Q: The target is an Hpt domain-containing protein from Spirochaetota: MMLQFWTMNNPAYPFIENLDEVLERLGGNKALLMKLLGKFGTAYRESGAELIRLLREGQREEAYRLVHSIKGVSSNLGIGALYRSAIELEQKMKSGAYDPLLPETVAFCAELDVTLKYL

The starting binder is a nanobody: QVQLQESGGGLVQPGGSLRLSCAASGRTSGIYSASWFRQAPGKEREFVAVAHVGLDVKFYADSVQGRFTVSRDDAKNTVYLQMNSLKPEDTAVYYCAINVISRGNPNTQYWGQGTQVTVSA

The two are predicted to dock like this:
Amino acid sequence: MMLQFWTMNNPAYPFIENLDEVLERLGGNKALLMKLLGKFGTAYRESGAELIRLLREGQREEAYRLVHSIKGVSSNLGIGALYRSAIELEQKMKSGAYDPLLPETVAFCAELDVTLKYL
Amino acid sequence: QVQLQESGGGLVQPGGSLRLSCAASGRTSGIYSASWFRQAPGKEREFVAVAHVGLDVKFYADSVQGRFTVSRDDAKNTVYLQMNSLKPEDTAVYYCAINVISRGNPNTQYWGQGTQVTVSA
């Protein structure tokens, strides 16, 4: 999957902002970046659905931890749109808003879906 | 806001082993990766190993693959680098670096002061 972007010589990571800075944090290791993106894809493939389920079931702590985890990894890998949506949703959760229909929840899940389609 | 303290360096004979430690203190929630770098005299600093906490990935430079092992003790906020089968070319100052996500700062990298490893007969 990821190799198709590389071999076509297209921007391989249109969802990553400031790729040079991301690579610098990883010691310049493109292979490490590819491995981390692959792990991101497998680790979070079902997380949009999982978040909605957790919110419907009232499992607030678990829902918060899932969003918080994705926020950190997306920031570390430079996945800026997803990171910003995670910040907005996390702020709503901290204020007590745990709702699968909240605009911030919908936006977060949409950005996660966009990111996952490249992976 | 985060301080890193490396330890465990020293003088060792070729073929020997050392374990480096990197203890993190201060505001340590939000650590997403911990890395080891090294710099030999007259050379550029180079990547050695990383433990990526967020995605549970360990990765090594080709020159140390199979000889070095990175590990973590989350209860102590400490990262380790076990170095086996040491060679004279492993002689360098070893640095720990961590990446932290904090409020208002999307990603910040902190560095330790370094610890000397010397491999000499």

Where do they meet?

A: On a mostly helical face of the target. The binder's CDR2 covers target Leu32, Leu36, Phe40 and Val73, beside Lys35, Lys39 and Asn76, while CDR3 reaches target Arg25, Ser75 and Tyr83. Numbering is sequential along each chain, not an antibody scheme. Every structure and change in binding here is predicted, not measured.

Q: The first design swaps Phe59Gly in CDR2 and Ile101Pro in CDR3. Phe59 rests on target Asn29, Ala31 and Leu32, and Ile101 on target Gly72 and Ser75. What happens?

A: It is predicted to bind far worse, with no reliable placement on the target. Glycine removes an aromatic surface and proline constrains the backbone, so either could be responsible.

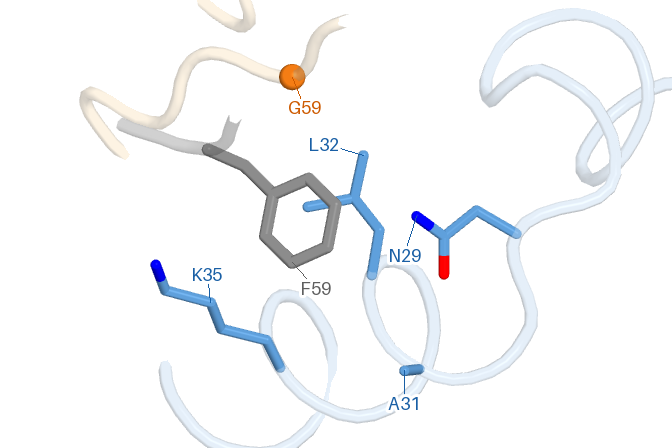
Phe59Gly near target Asn29, Ala31, Leu32 and Lys35, with the old side chain gray, the new orange and target residues blue. Dashes in these pictures mark polar contacts in a single prediction; only those that persist from model to model count as bonds in the text.

Q: What about Asn105Asp, at a CDR3 position with no lasting target contact?

A: Predicted binding is about the same. Binder Gln109 gains a hydrogen bond to the backbone of target Arg25, but Asp105 finds no steady partner, so its charge probably matters little.

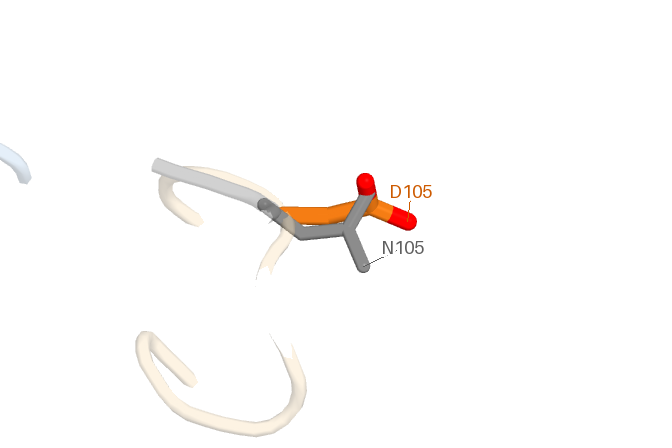
Asn105Asp, with no target residue close enough to draw.

Q: His52 in CDR2 lies against target Leu36 and hydrogen-bonds to target Asn76. How does His52Val fare?

A: It is computed to be highly unfavorable, and no dependable pose emerges. Valine is shorter and its side chain cannot hydrogen-bond, which suggests that the ring's reach and polarity matter.

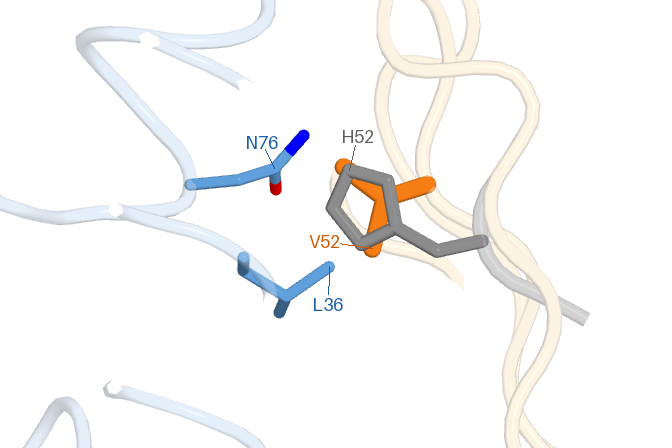
His52Val beside target Leu36 and Asn76.

Q: Next come Tyr32Thr and Arg103His. Tyr32 in CDR1 touches target Gly72, and Arg103 in CDR3 sits near the like charge of target Lys94.

A: Together they leave predicted binding essentially unchanged. Thr32 touches and hydrogen-bonds to target Asn76, His103 has no steady contact, and binder Asn105 gains a backbone hydrogen bond to target Tyr83. These gains may merely offset losing the tyrosine's packing.

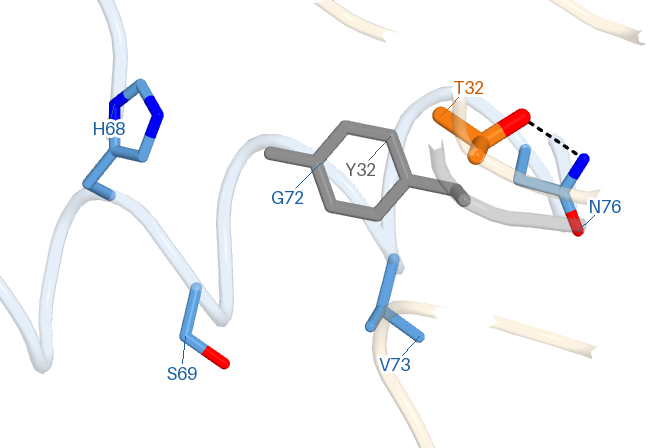
Tyr32Thr among target His68, Ser69, Gly72, Val73 and Asn76.

Q: And Tyr32Leu with Ile101Leu? Both original residues contact target Gly72, and Ile101 also meets target Ser75.

A: This design is predicted to bind better and becomes the best design so far. Binder Leu32 covers target Gly72 and Asn76, while Leu101 keeps Gly72. Glycine leaves the helix surface exposed, and leucine may fit it more snugly, though neither swap can be credited alone.

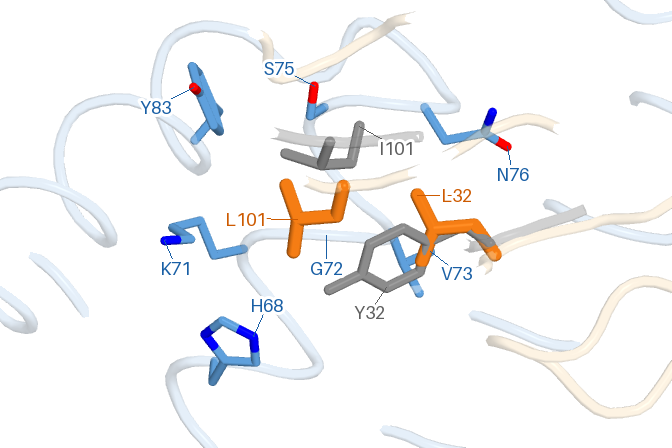
Tyr32Leu and Ile101Leu around target Gly72, Ser75 and Asn76.

Q: On that background, what do Leu55Arg and Phe59Trp do in CDR2? Leu55 nestles among target Leu36, Lys39, Phe40 and Val73; Phe59 spans target Asn29, Ala31, Leu32 and Lys35.

A: They are predicted to destabilize the complex severely, leaving its arrangement uncertain. Arginine would put positive charge into a greasy patch beside a lysine, and tryptophan may be too bulky.

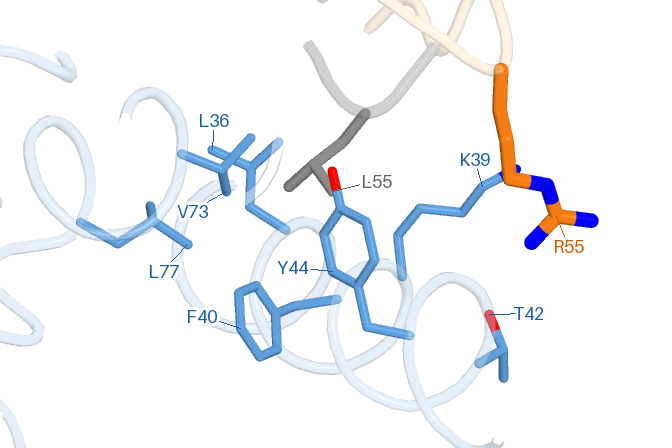
Leu55Arg, laid onto the earlier design's pose, near target Leu36, Lys39, Phe40 and Val73.

Q: Suppose Leu55Arg, in that same patch, comes with Leu32Met, replacing the CDR1 leucine on target Gly72 and Asn76?

A: Predicted binding is again far worse, with no trustworthy pose. The shared arginine is the likelier cause, although it never appears alone.

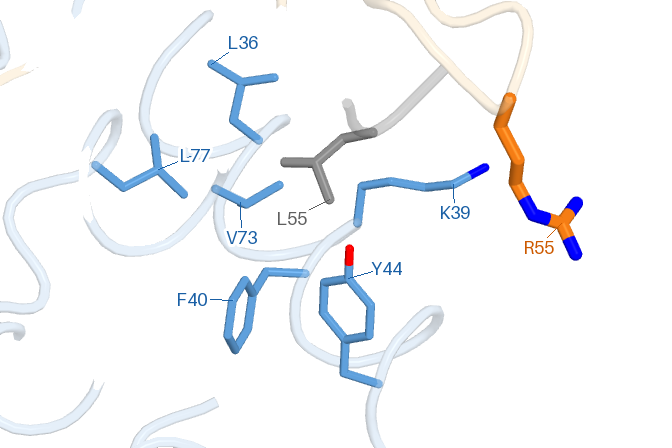
Leu55Arg, laid onto the earlier design's pose, near target Leu36, Lys39, Phe40 and Tyr44.

Q: Now Ser29Pro and Pro106Arg. Ser29 in CDR1 has no regular contact; Pro106 in CDR3 lies on target Tyr83 and makes a backbone hydrogen bond to target Ser75.

A: The pair is computed to be roughly neutral. Pro29 has no steady contact, Arg106 only grazes Ser75 and Tyr83, and binder Asn105 picks up target Ile87. This stretch of CDR3 seems able to trade contacts cheaply.

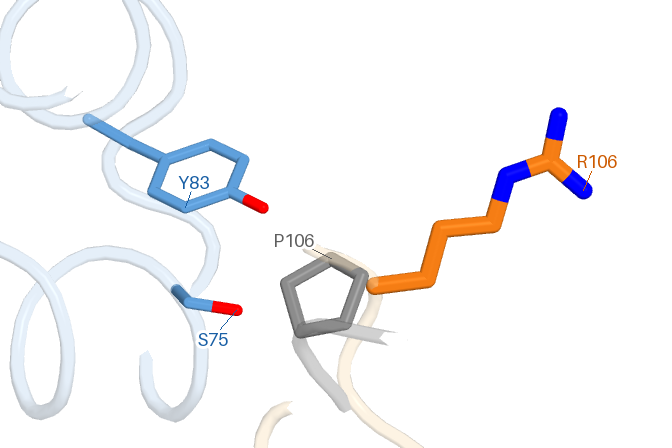
Pro106Arg beside target Ser75 and Tyr83.

Q: What of Val57Asp with Asn107Pro? Val57 in CDR2 touches target Lys35, Leu36 and Lys39; Asn107 in CDR3 leans on target Arg25 and hydrogen-bonds to it.

A: The design is predicted to bind much worse, and its pose is unresolved. Proline cannot reproduce that side-chain hydrogen bond and may distort the loop, while aspartate gives up nonpolar surface. Their effects cannot be separated here.

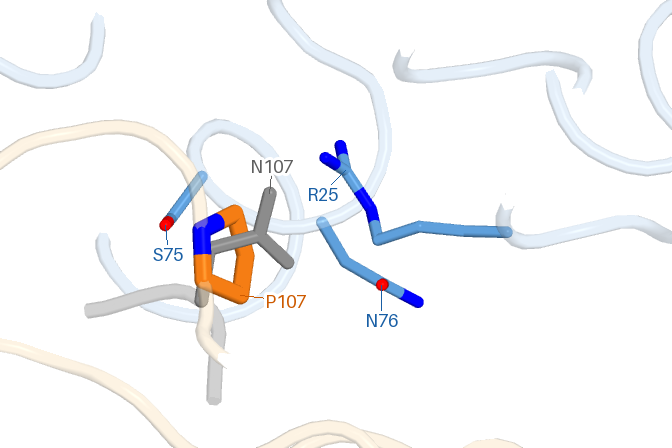
Asn107Pro near target Arg25, Ser75 and Asn76.

Q: Does Asn105Asp matter now that binder positions 32 and 101 are leucines? The asparagine still lacks a steady partner.

A: Predicted binding hardly moves. Asp105 merely brushes target Tyr83, consistent with a peripheral position.

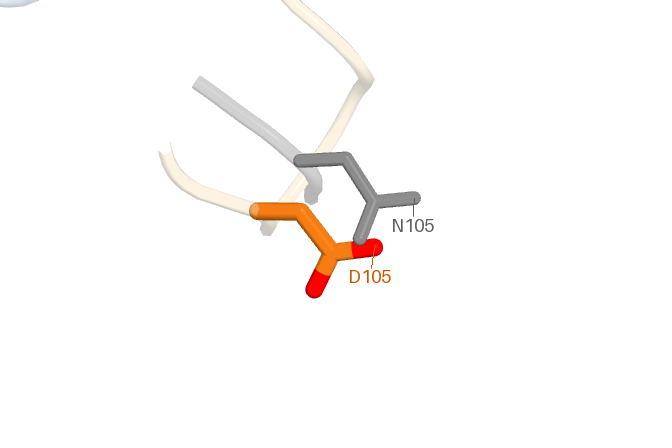
Asn105Asp, with no target residue within drawing range.

Q: Consider Val50Ile and Leu55Ile in CDR2. Val50 contacts target Leu32, and Leu55 target Leu36, Lys39, Phe40 and Val73.

A: These swaps are computed to be strongly unfavorable. Ile50 only skims target Leu26, and Ile55 shifts to target Ala43 and Tyr44, retaining Val73. Binder Phe37 and His52 gain packing, but Val57 loses target Lys35 and Phe59 loses target Asn29 and Ala31. The altered shapes apparently reseat the binder less well.

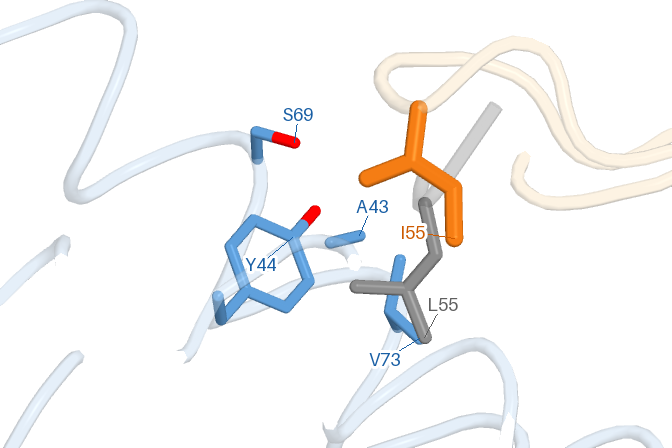
Leu55Ile near target Ala43, Tyr44, Ser69 and Val73, with the old binder laid onto the new pose.

Q: How about Ser33Asp with Val50Met? Ser33 in CDR1 has no steady contact, and Val50 touches target Leu32.

A: They are predicted to stabilize the complex, giving a new best design so far. Asp33 hydrogen-bonds to target Asn76, and Met50 reaches target Leu36. Binder Phe37, His52 and Phe59 gain target Leu26, Val73 and Leu36 respectively, while Leu55 loses target Phe40 and Val57 loses target Lys35 and Leu36. An added polar partner and a longer, flexible nonpolar chain could each help.

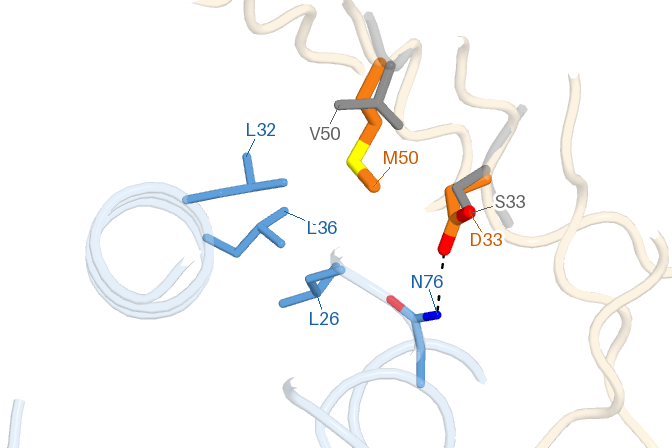
Val50Met and Ser33Asp with target Leu26, Leu32, Leu36 and Asn76.

Q: From there, what do Leu55Ile and Asn107Ser do? Leu55 now meets target Lys39, Tyr44 and Val73, and Asn107 still bonds to and lies against target Arg25.

A: This design is predicted to bind worse. Ile55 keeps the same neighbors, while Ser107 exchanges Arg25 for a backbone-to-backbone hydrogen bond with target Ser75. Losing Arg25 may be the cost, though isoleucine could also fit less well.

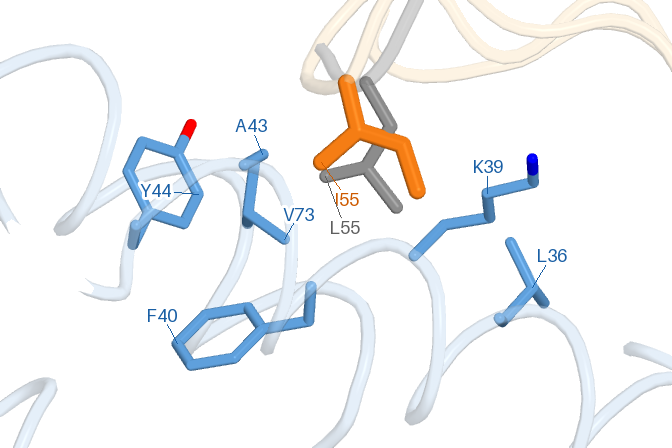
Leu55Ile among target Leu36, Lys39, Phe40, Tyr44 and Val73.

Q: And His52Asn with Gln109Glu? His52 contacts target Leu36 and Val73 and bonds to Asn76; Gln109 in CDR3 touches target Arg25 and bonds to its backbone.

A: A large destabilization is predicted, with no settled pose. Asparagine can hydrogen-bond but lacks the ring's packing surface, and glutamate loses the amide's donor group. Either might contribute.

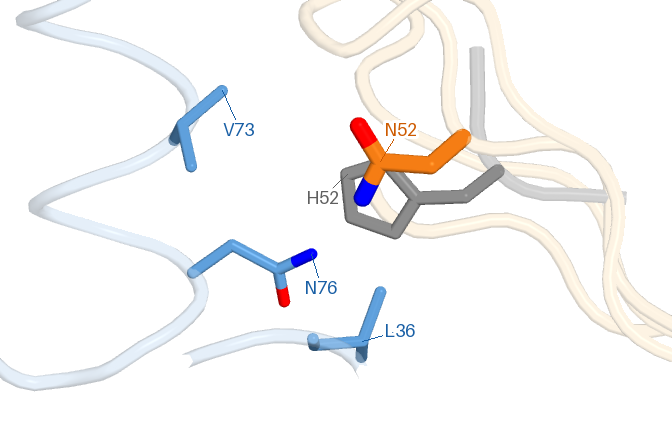
His52Asn beside target Leu36, Val73 and Asn76.

Q: Next are Phe59Arg and Asn105Gly. Phe59 covers target Leu32, Lys35 and Leu36, whereas Asn105 just brushes target Ser75 and Tyr83.

A: The result is computed to be very unfavorable, and the binder cannot be placed reliably. Replacing a ring on leucines with positive charge near lysines is the likelier problem, although glycine could loosen CDR3.

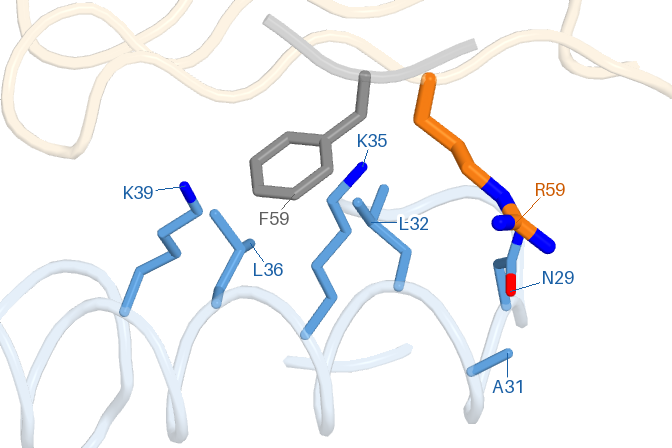
Phe59Arg near target Leu32, Lys35, Leu36 and Lys39.

Q: What happens with Gly54Tyr and Leu55Val in CDR2? Gly54 lightly touches target Tyr44, Ser69 and Val73, and Leu55 sits against target Lys39, Tyr44 and Val73.

A: They are predicted to bind far worse, without a credible pose. Tyrosine may not fit where glycine does, and valine may fall short of the patch.

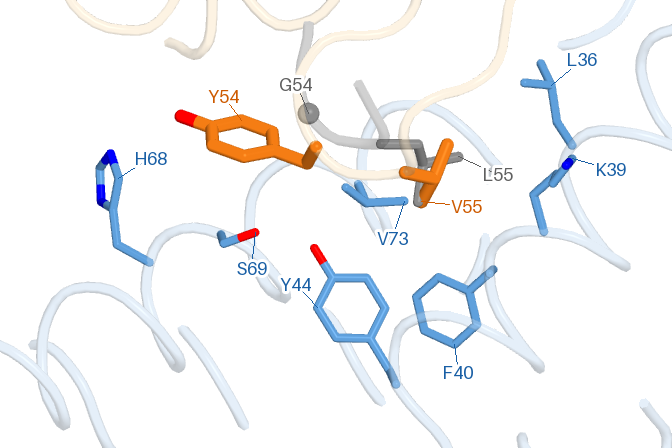
Leu55Val and Gly54Tyr near target Lys39, Tyr44, Ser69 and Val73.

Q: And Leu55Tyr with Leu101Phe? Leu55 has those same partners, while Leu101 grazes target Lys71, Gly72, Ser75 and Tyr83.

A: The pair is predicted to destabilize the complex greatly, leaving the pose in doubt. The larger, rigid rings may crowd the interface, but there are no dependable contacts to confirm it.

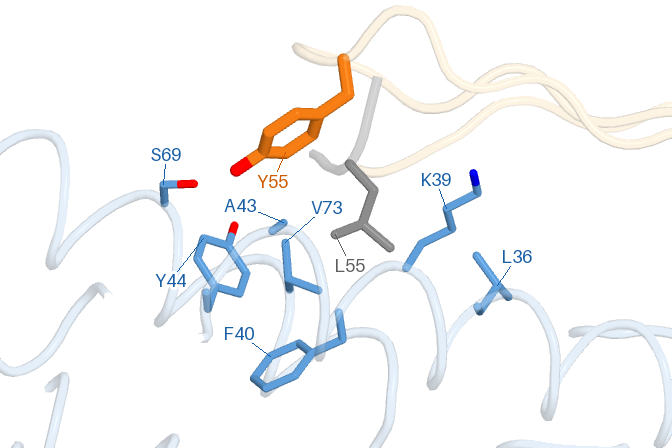
Leu55Tyr, laid onto the earlier design's pose, near target Lys39, Phe40, Tyr44 and Val73.

Q: What about Val57Asp alone? The valine now rests against target Lys39.

A: It is computed to be favorable and becomes the best design so far. Asp57 keeps that contact and forms a salt bridge with Lys39, the likely source of the gain. Binder Leu55 regains target Phe40, and framework Phe47 and Tyr60 pick up target Asn29 and Lys35. The earlier loss with this swap may therefore reflect Asn107Pro or the different background.

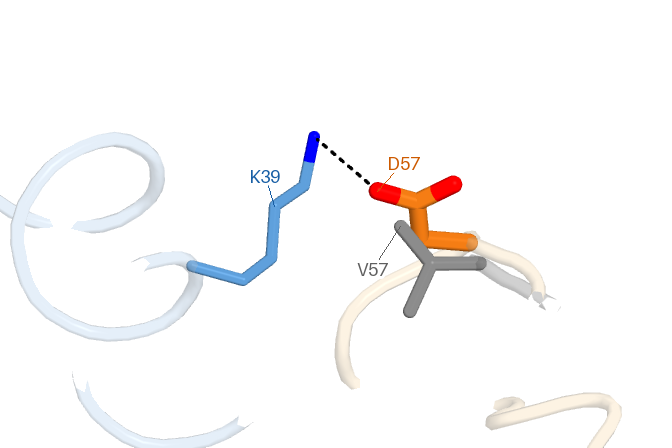
Val57Asp beside target Lys39.

Q: With that in place, how does His52Asp do? The histidine still contacts target Leu36 and Val73 and bonds to Asn76.

A: It is predicted to bind much worse. Asp52 scarcely reaches Leu36 or Asn76, and binder Phe47 loses target Asn29. Like valine and asparagine, aspartate seems unable to supply both the ring's packing and its hydrogen bond.

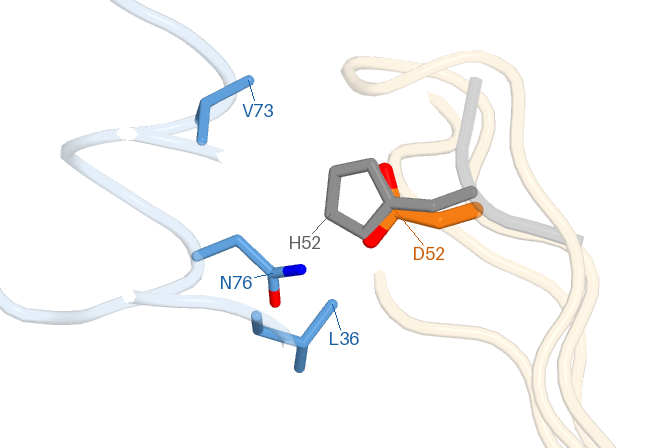
His52Asp near target Leu36, Val73 and Asn76.

Q: Which design is best overall?

A: The one carrying Tyr32Leu, Ser33Asp, Val50Met, Val57Asp and Ile101Leu. It is predicted to bind far better than the start, with a confidently modelled interface.

Its sequence is: QVQLQESGGGLVQPGGSLRLSCAASGRTSGILDASWFRQAPGKEREFVAMAHVGLDDKFYADSVQGRFTVSRDDAKNTVYLQMNSLKPEDTAVYYCAINVLSRGNPNTQYWGQGTQVTVSA

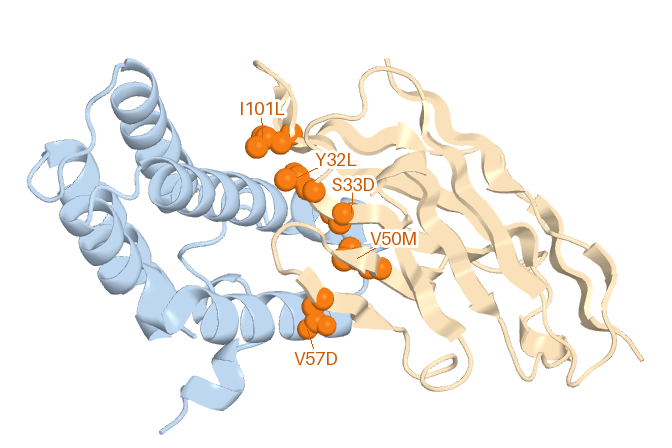
The whole final complex, with the target pale blue, the binder pale orange and side chains differing from the start as orange spheres.

Q: What does this target want from a binder?

A: The predictions favor a nonpolar center, with binder Met50, Leu55 and Phe59 covering the patch of target Leu32, Leu36, Phe40 and Val73. His52 has the clearest support, packing there while bonding to target Asn76. Binder Leu32 and Asp33 also meet Asn76, and Leu101 lies on target Tyr83, though these swaps are supported only in pairs.

At the rim, they favor acidic partners for the target's lysines, with binder Asp57 on Lys39 and framework Asp62 on Lys35, and amides at binder 107 and 109 against target Arg25. Binder positions 29, 103, 105 and 106 look more tolerant.

They argue against replacing His52. On the weaker evidence of paired swaps, they also disfavor arginine at binder 55 or 59, other shapes in place of Leu55 or Phe59, bulk at 54, and proline at 101 or 107.